# Tuning a minibinder against an Olsenella HotDog ACOT-type domain

The target, a HotDog ACOT-type domain-containing protein from Olsenella: MLLSRNVAGPHASREAPRPVQPLVTHRFVATGELNHHGTLFGTVMAQWFVEAAFLCAVDTVGDSDSVVFVRLHDMDFVTPVHLGETLRFEAVPLVAGTTSLTVHARARVGERPVTRGFVTFVHVDGQGRPLPHGLRLEPSSDEERSLVREVQSYLGA

The starting 66-residue binder: MSEFEEEFEGREVRARAEPFPNADDEEPYMRISIKIEDYEKMSFEDIFKALDKVFEEFDERIEEKR

In silico complex, binder last:
């Protein structure tokens, strides 16, 4: 009797979404990345931002060849960055559609906010056609719920 | 608020840049968005080339707001 119940097994832990840890990348600002005002080129910052988000998307989906960029939603430039500073980028997968994945990313120097935004990628097959990724994401904090509401205003509007 | 449309290798790229000239240090001084209308697969290299072209036109605006 007891053995027959154990054969069925519980499924709750296999279905529960887990909190997602940020993927962290660092960039050191050297002289080659500076404009004539002595701050990091906006184009370099955007490239590093998209790269950080892309790495997060690849880590989440598991294959760099199956993730394509679709949209940079809003990317905020909060403070400029100077020579010798180190940017810390943090990226998390935030919203999963059937084939799409929207990543939230932000960067800071120490505690100073530098940039933040959202990037949408699509999972694709070997022919570049959209392919379901099978992911399920649930926000696990009030901060994450607020970010989901923010990005969904862009996606639903 | 500034916006423009660009073509890159025959693909339409829509970009928007919004300056906030009175922003405090904790608020954005510039906000950008970029959408690729064709949604066809672009290589990572092509994405960065498109970003370079977009920012070349708005480089002055972004740098003036820092």
């Amino acid at each position: 009797m007891l053995l027959s119940r154990n054969v069925a097994g519980p499924h709750a832990s296999r279905e529960a979404p887990r909190p997602v840890q940020p993927l962290v990348t660092h960039r050191f600002v050297a002289t080659g990345e500076l404009n004539h005002h002595g701050t990091l080129f906006g184009t370099v910052m955007a490239q590093w931002f998209v790269e950080a988000a892309f790495l997060c998307a690849v880590d989440t989906v598991g294959d760099s060849d199956s993730v394509v960029f679709v949209r940079l939603h809003d990317m905020d430039f909060v403070t400029p960055v100077h020579l010798g500073e180190t940017l810390r980028f943090e990226a998390v997968p935030l919203v999963a559609g059937t084939t799409s994945l929207t990543v939230h990313a932000r960067a800071r120097v120490g505690e100073r906010p530098v940039t933040r935004g959202f990037v949408t990628f699509v999972h694709v097959d070997g022919q570049g056609r959209p392919l379901p990724h099978g992911l399920r994401l649930e926000p696990s904090s009030d901060e994450e719920r607020s970010l989901v509401r923010e990005v969904q205003s862009y996606l639903g509007a | 608020m500034s916006e423009f449309e660009e073509e890159f290798e025959g693909r339409e790229v829509r970009a928007r840049a919004e300056p906030f000239p009175n922003a405090d240090d904790e608020e954005p001084y510039m906000r950008i968005s970029i959408k690729i209308e064709d949604y066809e697969k672009m290589s990572f290299e092509d994405i960065f080339k498109a970003l370079d072209k977009v920012f070349e036109e708005f480089d002055e605006r972004i740098e003036e707001k820092r």

The site combines a target strand and its adjoining loops, V68 to P80, with a helical face from G42 to F54. The binder's third strand pairs with the target strand, and its helix lies against the helical face. All structures and binding outcomes here are computational estimates, and none has been measured.

## 1. K41S and L51I

Binder K41 touches target V68 and hydrogen-bonds to the D65 backbone, while binder L51 only grazes target T43 and V50. Together, the substitutions are predicted to be neutral, so the starting design remains the current lead. S41 loses the hydrogen bond and I51 settles against target T43, A46 and Q47, so a loss and a gain may cancel.

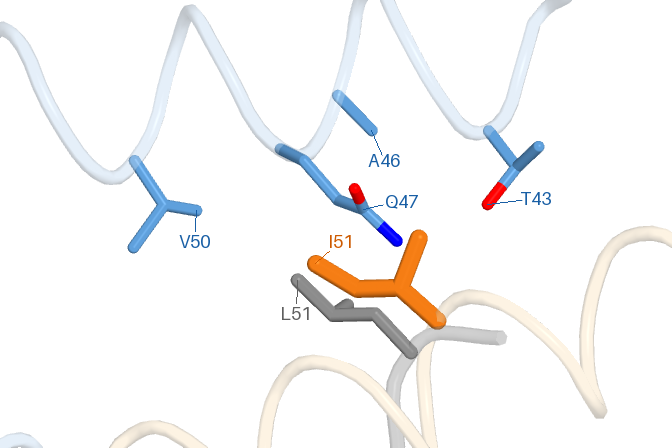
L51I beside target T43, A46, Q47 and V50, with the old side chain gray, the new one orange and target residues blue. In every panel, a dashed line is a polar contact in that particular model; the text follows the consensus of the predictions, so the two can differ.

## 2. E27V

Binder E27 sits in a loop, just brushing target V78. Predicted affinity holds steady, and the substitution is not kept. Valine finds no consistent partner, which suggests a peripheral position.

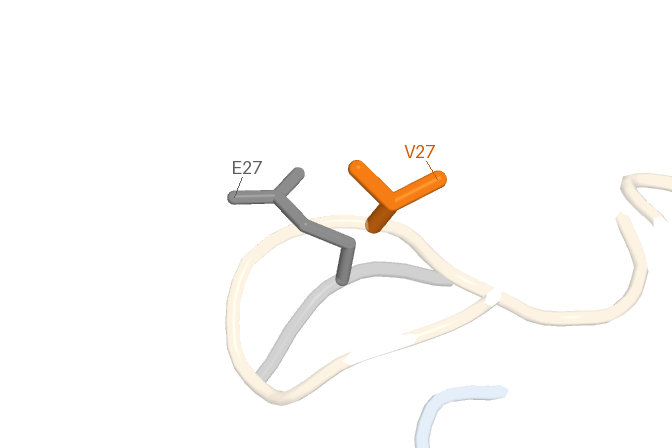
E27V, with no target residue near enough to draw.

## 3. Y29F, I32L, F44L and R66K

On the binder strand, Y29 touches target F77, V78 and T79, and I32 touches L72, M75 and F77. Binder F44 meets target E51 and F54, and binder R66 meets T39 and P80. The variant is about level by the score and is set aside. F29 adds target P80, L32 keeps the same partners, L44 retains only F54, and K66 disengages. These conservative changes may offset one another.

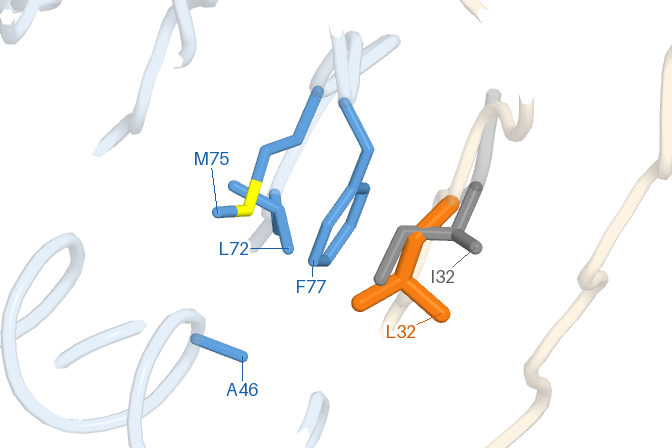
I32L among target A46, L72, M75 and F77.

## 4. M30I and F44L

Binder M30 rests against target F77 and shares a backbone hydrogen bond with it, while binder F44 contacts target E51 and F54. Predicted affinity rises, making this the current lead. I30 preserves both interactions, and L44 keeps F54. Isoleucine's β-branched side chain favors strands and may steady the pairing, but neither substitution is tested alone.

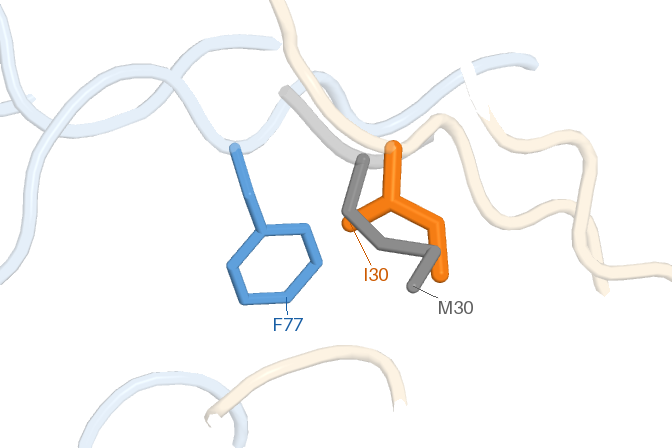
M30I next to target F77.

## 5. L51I

In the current lead, binder helix residue L51 touches target V50 and F69. Isoleucine is predicted to boost binding and is carried forward. I51 retains F69, and one turn along, binder F55 picks up target F77. The different branching may seat the helix better, though the contacts alone say little about why.

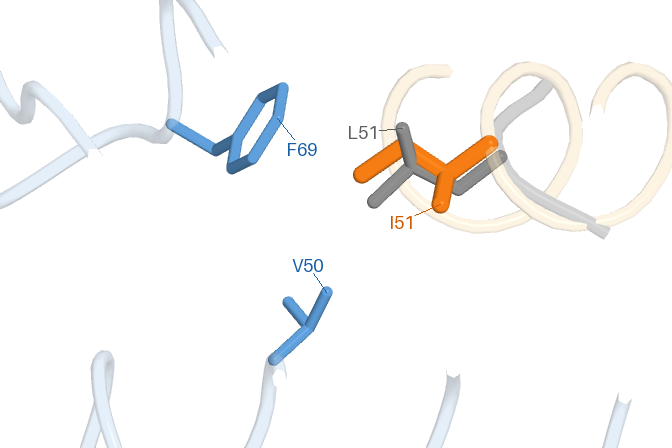
L51I with target V50 and F69.

## 6. K41S

Binder loop residue K41 now has no stable target contact. With serine, predicted affinity falls sharply, and the lead is unchanged. S41 has no partner either, but the binder adopts a different pose. Local contacts do not explain this result.

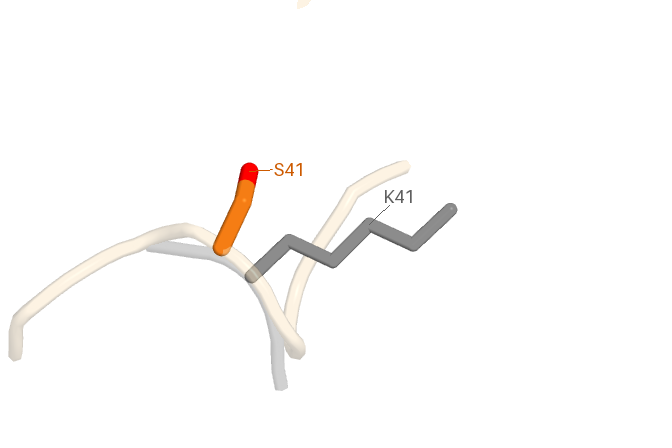
K41S with the old binder overlaid on the new pose and no target residue within drawing range.

## 7. I32L, I36V, K41S and D52E

Binder I32 touches target F77, and binder I36 touches F69 and V70. Binder K41 and D52 have no lasting contacts. The combination is superior by the score and becomes the current lead.

L32 now covers target L72, M75 and F77, while V36 keeps its partners and its backbone bond to V70. S41 meets target V68, and neighboring binder M42 gains a backbone hydrogen bond to target F69. The longer E52 reaches target T43 and hydrogen-bonds to Q47. Credit cannot be divided among the four, and serine's effect at 41 appears to depend on its surroundings.

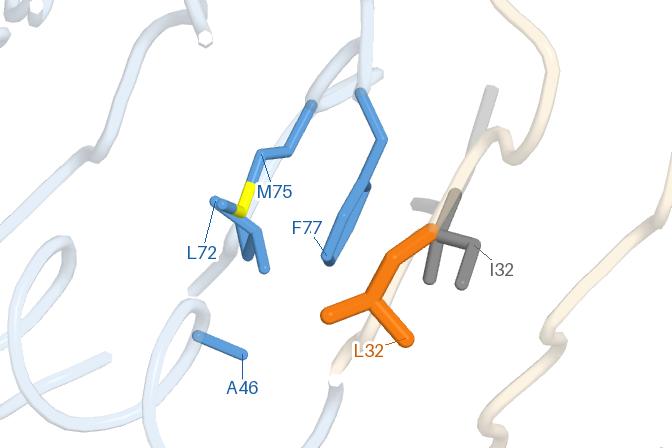
I32L surrounded by target A46, L72, M75 and F77.

## 8. P28T

Binder P28 lies against target D76, just before the paired strand. Threonine is predicted to be strongly deleterious and is dropped. T28 only skims target F77, and the bond between binder M42 and target F69 disappears. Proline's rigid ring probably helps shape the entry into the strand.

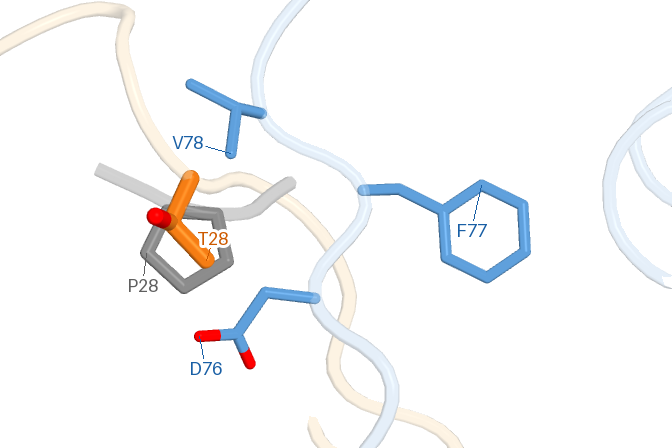
P28T near target D76, F77 and V78.

## 9. I51L

Binder I51 now nestles against target T43, A46 and Q47. On returning to leucine, predicted affinity decreases steeply, so isoleucine stays. L51 misses T43, and binder E52 loses its hydrogen bond to target Q47. As in variant 5, shape seems to matter between two equally sized hydrophobic side chains.

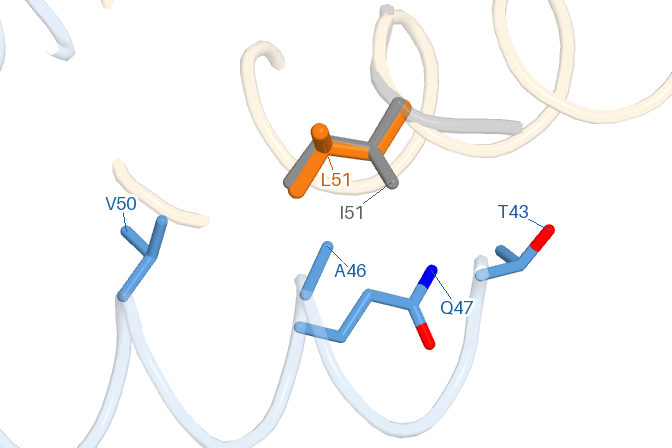
I51L facing target T43, A46, Q47 and V50.

## 10. E27W and Y29V

Binder E27 makes glancing contact with target V78, whereas binder Y29 spans F77 to P80 and forms a backbone bond with F77. The pair is far inferior by the score and is discarded. W27 reaches target P80, but V29 keeps only V78 and loses the backbone bond. Removing the broad aromatic ring is a plausible cause, although tryptophan may contribute.

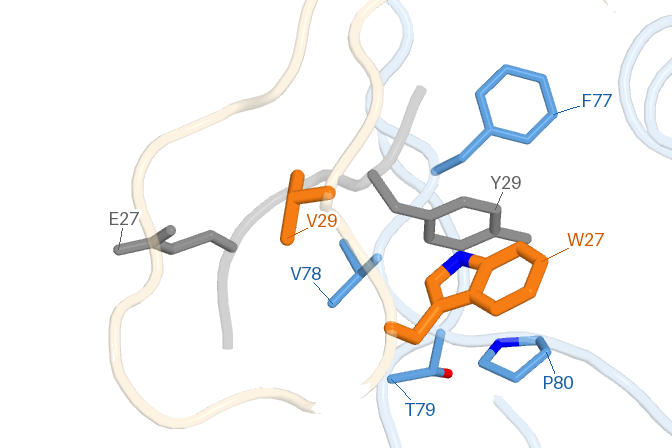
Y29V and E27W alongside target F77, V78, T79 and P80.

## 11. P28T and Y29F

Binder P28 contacts target D76, and binder Y29 covers target F77 to P80. This pairing is predicted to diminish binding greatly and is not adopted. T28 has no regular partner, and F29 loses target F77, backbone bond included. P28T alone already causes a large predicted drop, so this says little against phenylalanine.

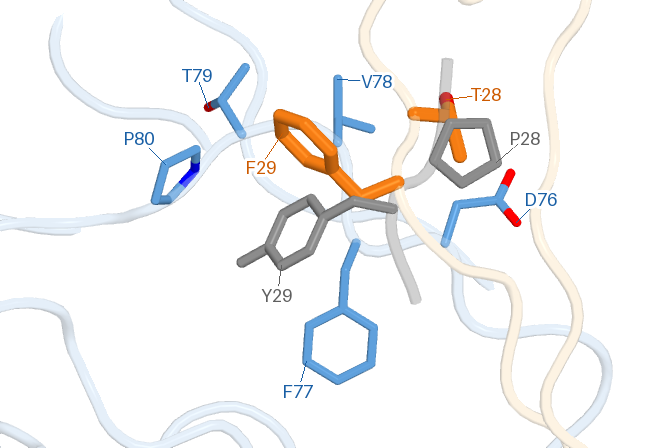
Y29F and P28T with target D76 through P80.

## 12. E26Y, P28L, I51F and E52D

In the binder loop, E26 grazes target V78 and P28 touches D76. In the binder helix, I51 meets target T43, A46 and Q47, and E52 hydrogen-bonds to Q47. Predicted affinity falls a long way, and the lead stands. The model cannot place this binder reliably, so there are no new contacts to interpret. Replacing both P28 and I51, each sensitive on its own, may be enough to explain it.

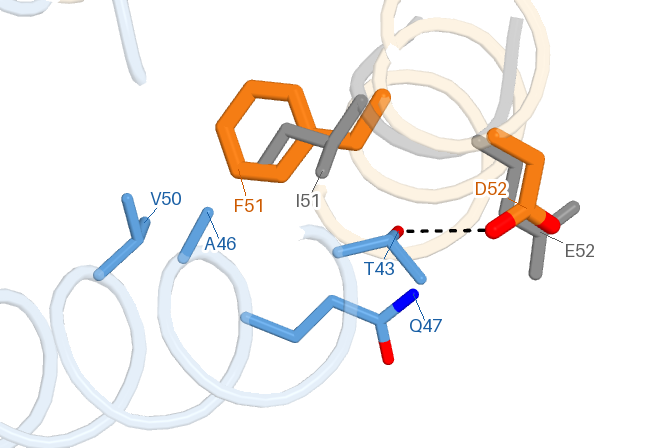
I51F and E52D near target T43, A46, Q47 and V50.

## 13. Y29L, R31P, F55N and E63D

Binder Y29 covers target F77 to P80, and binder R31 forms salt bridges with D74 and D76. Binder F55 touches target G42, T43 and F77, while E63 has no steady partner. The set is predicted to be highly deleterious and is rejected. No trustworthy pose emerges. Proline may distort the strand, and two aromatic rings are lost, but the effects cannot be separated.

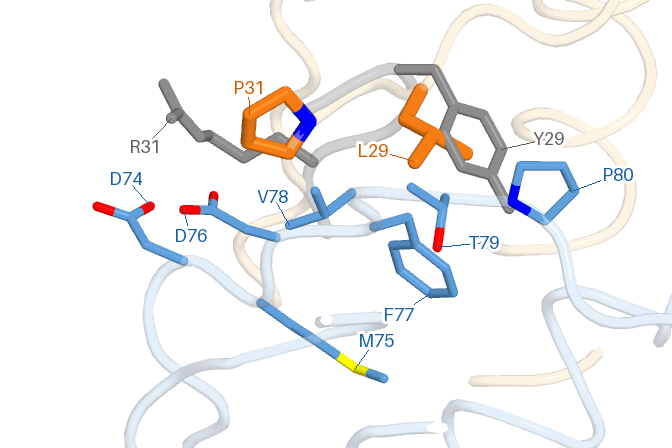
Y29L and R31P along target D74 through P80.

## 14. S41K and L44F

Binder S41 touches target V68, and binder L44 touches F54. Restoring both starting residues makes predicted affinity decrease substantially, so neither returns. K41 loses contact, and although F44 adds target V50, the hydrogen bonds from binder M42 to target F69 and from binder E52 to target Q47 vanish. The extra bulk may shift the helix.

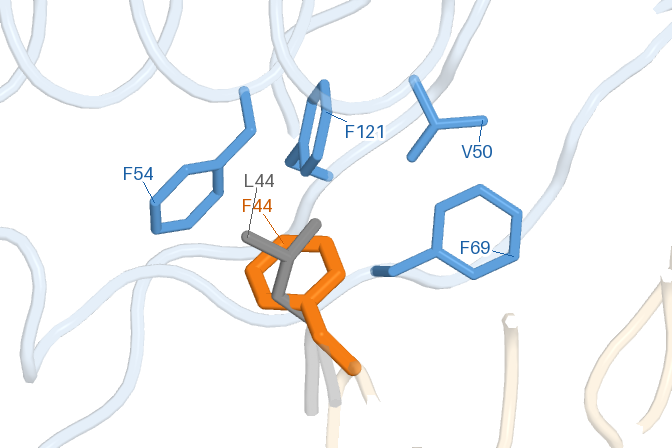
L44F among target V50, F54, F69 and F121.

## 15. R31L

Binder R31 bridges the two acidic target residues D74 and D76. Leucine is much inferior by the score, and arginine is retained. L31 still touches D76 but cannot form a salt bridge, which suggests this patch needs charge complementarity.

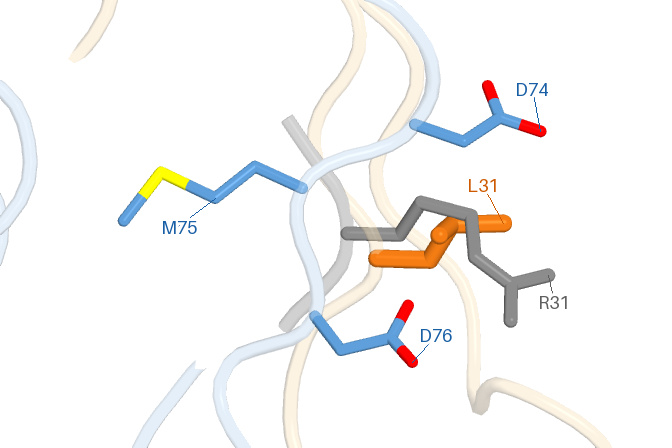
R31L opposite target D74, M75 and D76.

## 16. R31G

Here the same binder arginine, paired with target D74 and D76, gives way to glycine. Predicted affinity again falls heavily, leaving the lead in place. The binder's position is now uncertain. Like leucine, glycine removes the charge, and its flexibility may also loosen the strand.

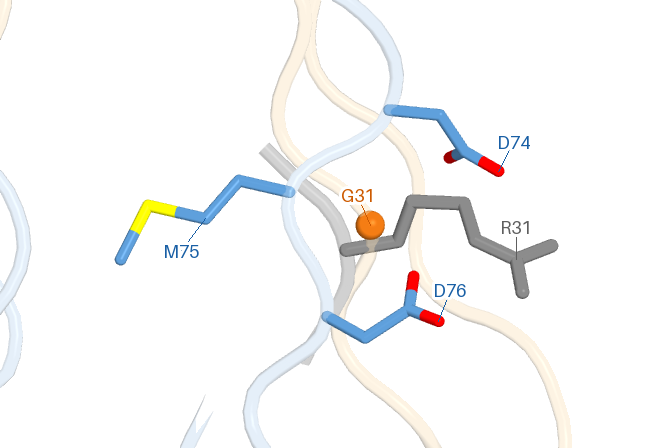
R31G across from target D74, M75 and D76.

## 17. E27I, I47V, F48T and E63H

Binder I47 touches target F69, and binder F48 lies against target Q47, bonding to it through the backbone. Binder E27 brushes target V78, and E63 has no fixed contact. These changes are predicted to diminish binding severely, and none is kept. V47 touches target V50 and F69, T48 loses the hydrogen bond, and I27 and H63 find no partners. The smaller helix residues at 47 and 48 are the likeliest suspects, though neither is isolated.

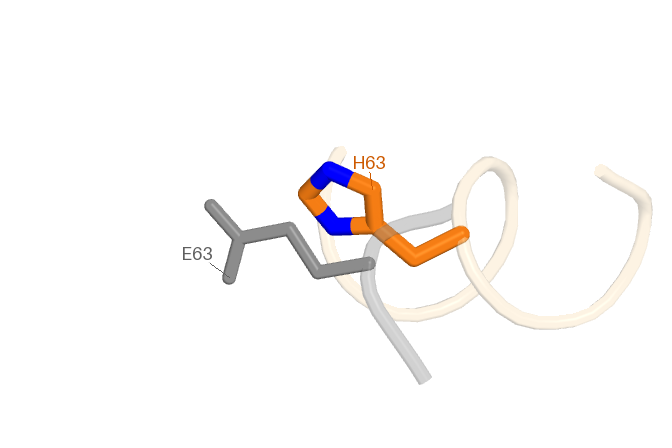
E63H with the old binder superimposed on the new pose and no target residue close enough to show.

## 18. V36K

Binder V36 sits against target F69 and V70, with a backbone hydrogen bond to V70. Lysine is predicted to be very deleterious and is not taken forward. K36 still touches V70 but loses F69 and the hydrogen bond. A long, charged side chain probably suits this hydrophobic spot poorly.

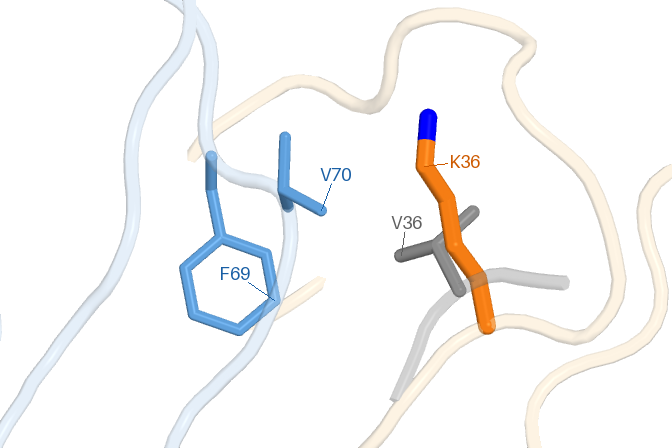
V36K beside target F69 and V70.

## What this target wants

The best design is variant 7, which carries M30I, I32L, I36V, K41S, F44L, L51I and D52E. Its modelled interface is confident, and its predicted binding is far better than the start's.

Final sequence: MSEFEEEFEGREVRARAEPFPNADDEEPYIRLSIKVEDYESMSLEDIFKAIEKVFEEFDERIEEKR

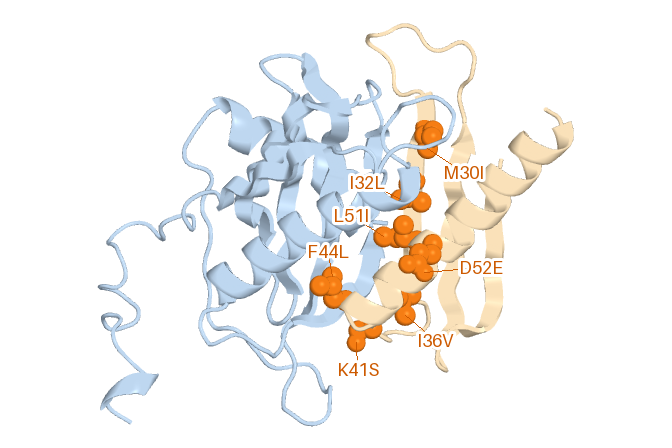
The final complex, with the target pale blue, the binder pale orange and side chains that differ from the start as orange spheres.

The predictions favor a binder strand that pairs with the target backbone from V70 to F77. Aliphatic side chains at binder 30, 32, 34 and 36 cover target F69, V70, L72, M75 and F77. Single substitutions support proline at 28, arginine at 31 for the two target aspartates, and a compact hydrophobic residue at 36. An aromatic ring at 29 also looks useful, on weaker evidence.

On the binder helix, the clearest predicted preference is isoleucine over leucine at 51, facing target T43, A46 and Q47. Hydrophobic L44, I47, F48 and F55 and the hydrogen-bonding E52 complete that face, though they are only tested in combinations. The small S41 in the preceding loop is favored only in context.

The predictions argue against replacing binder P28, removing the charge at 31, putting lysine at 36, or returning to leucine at 51.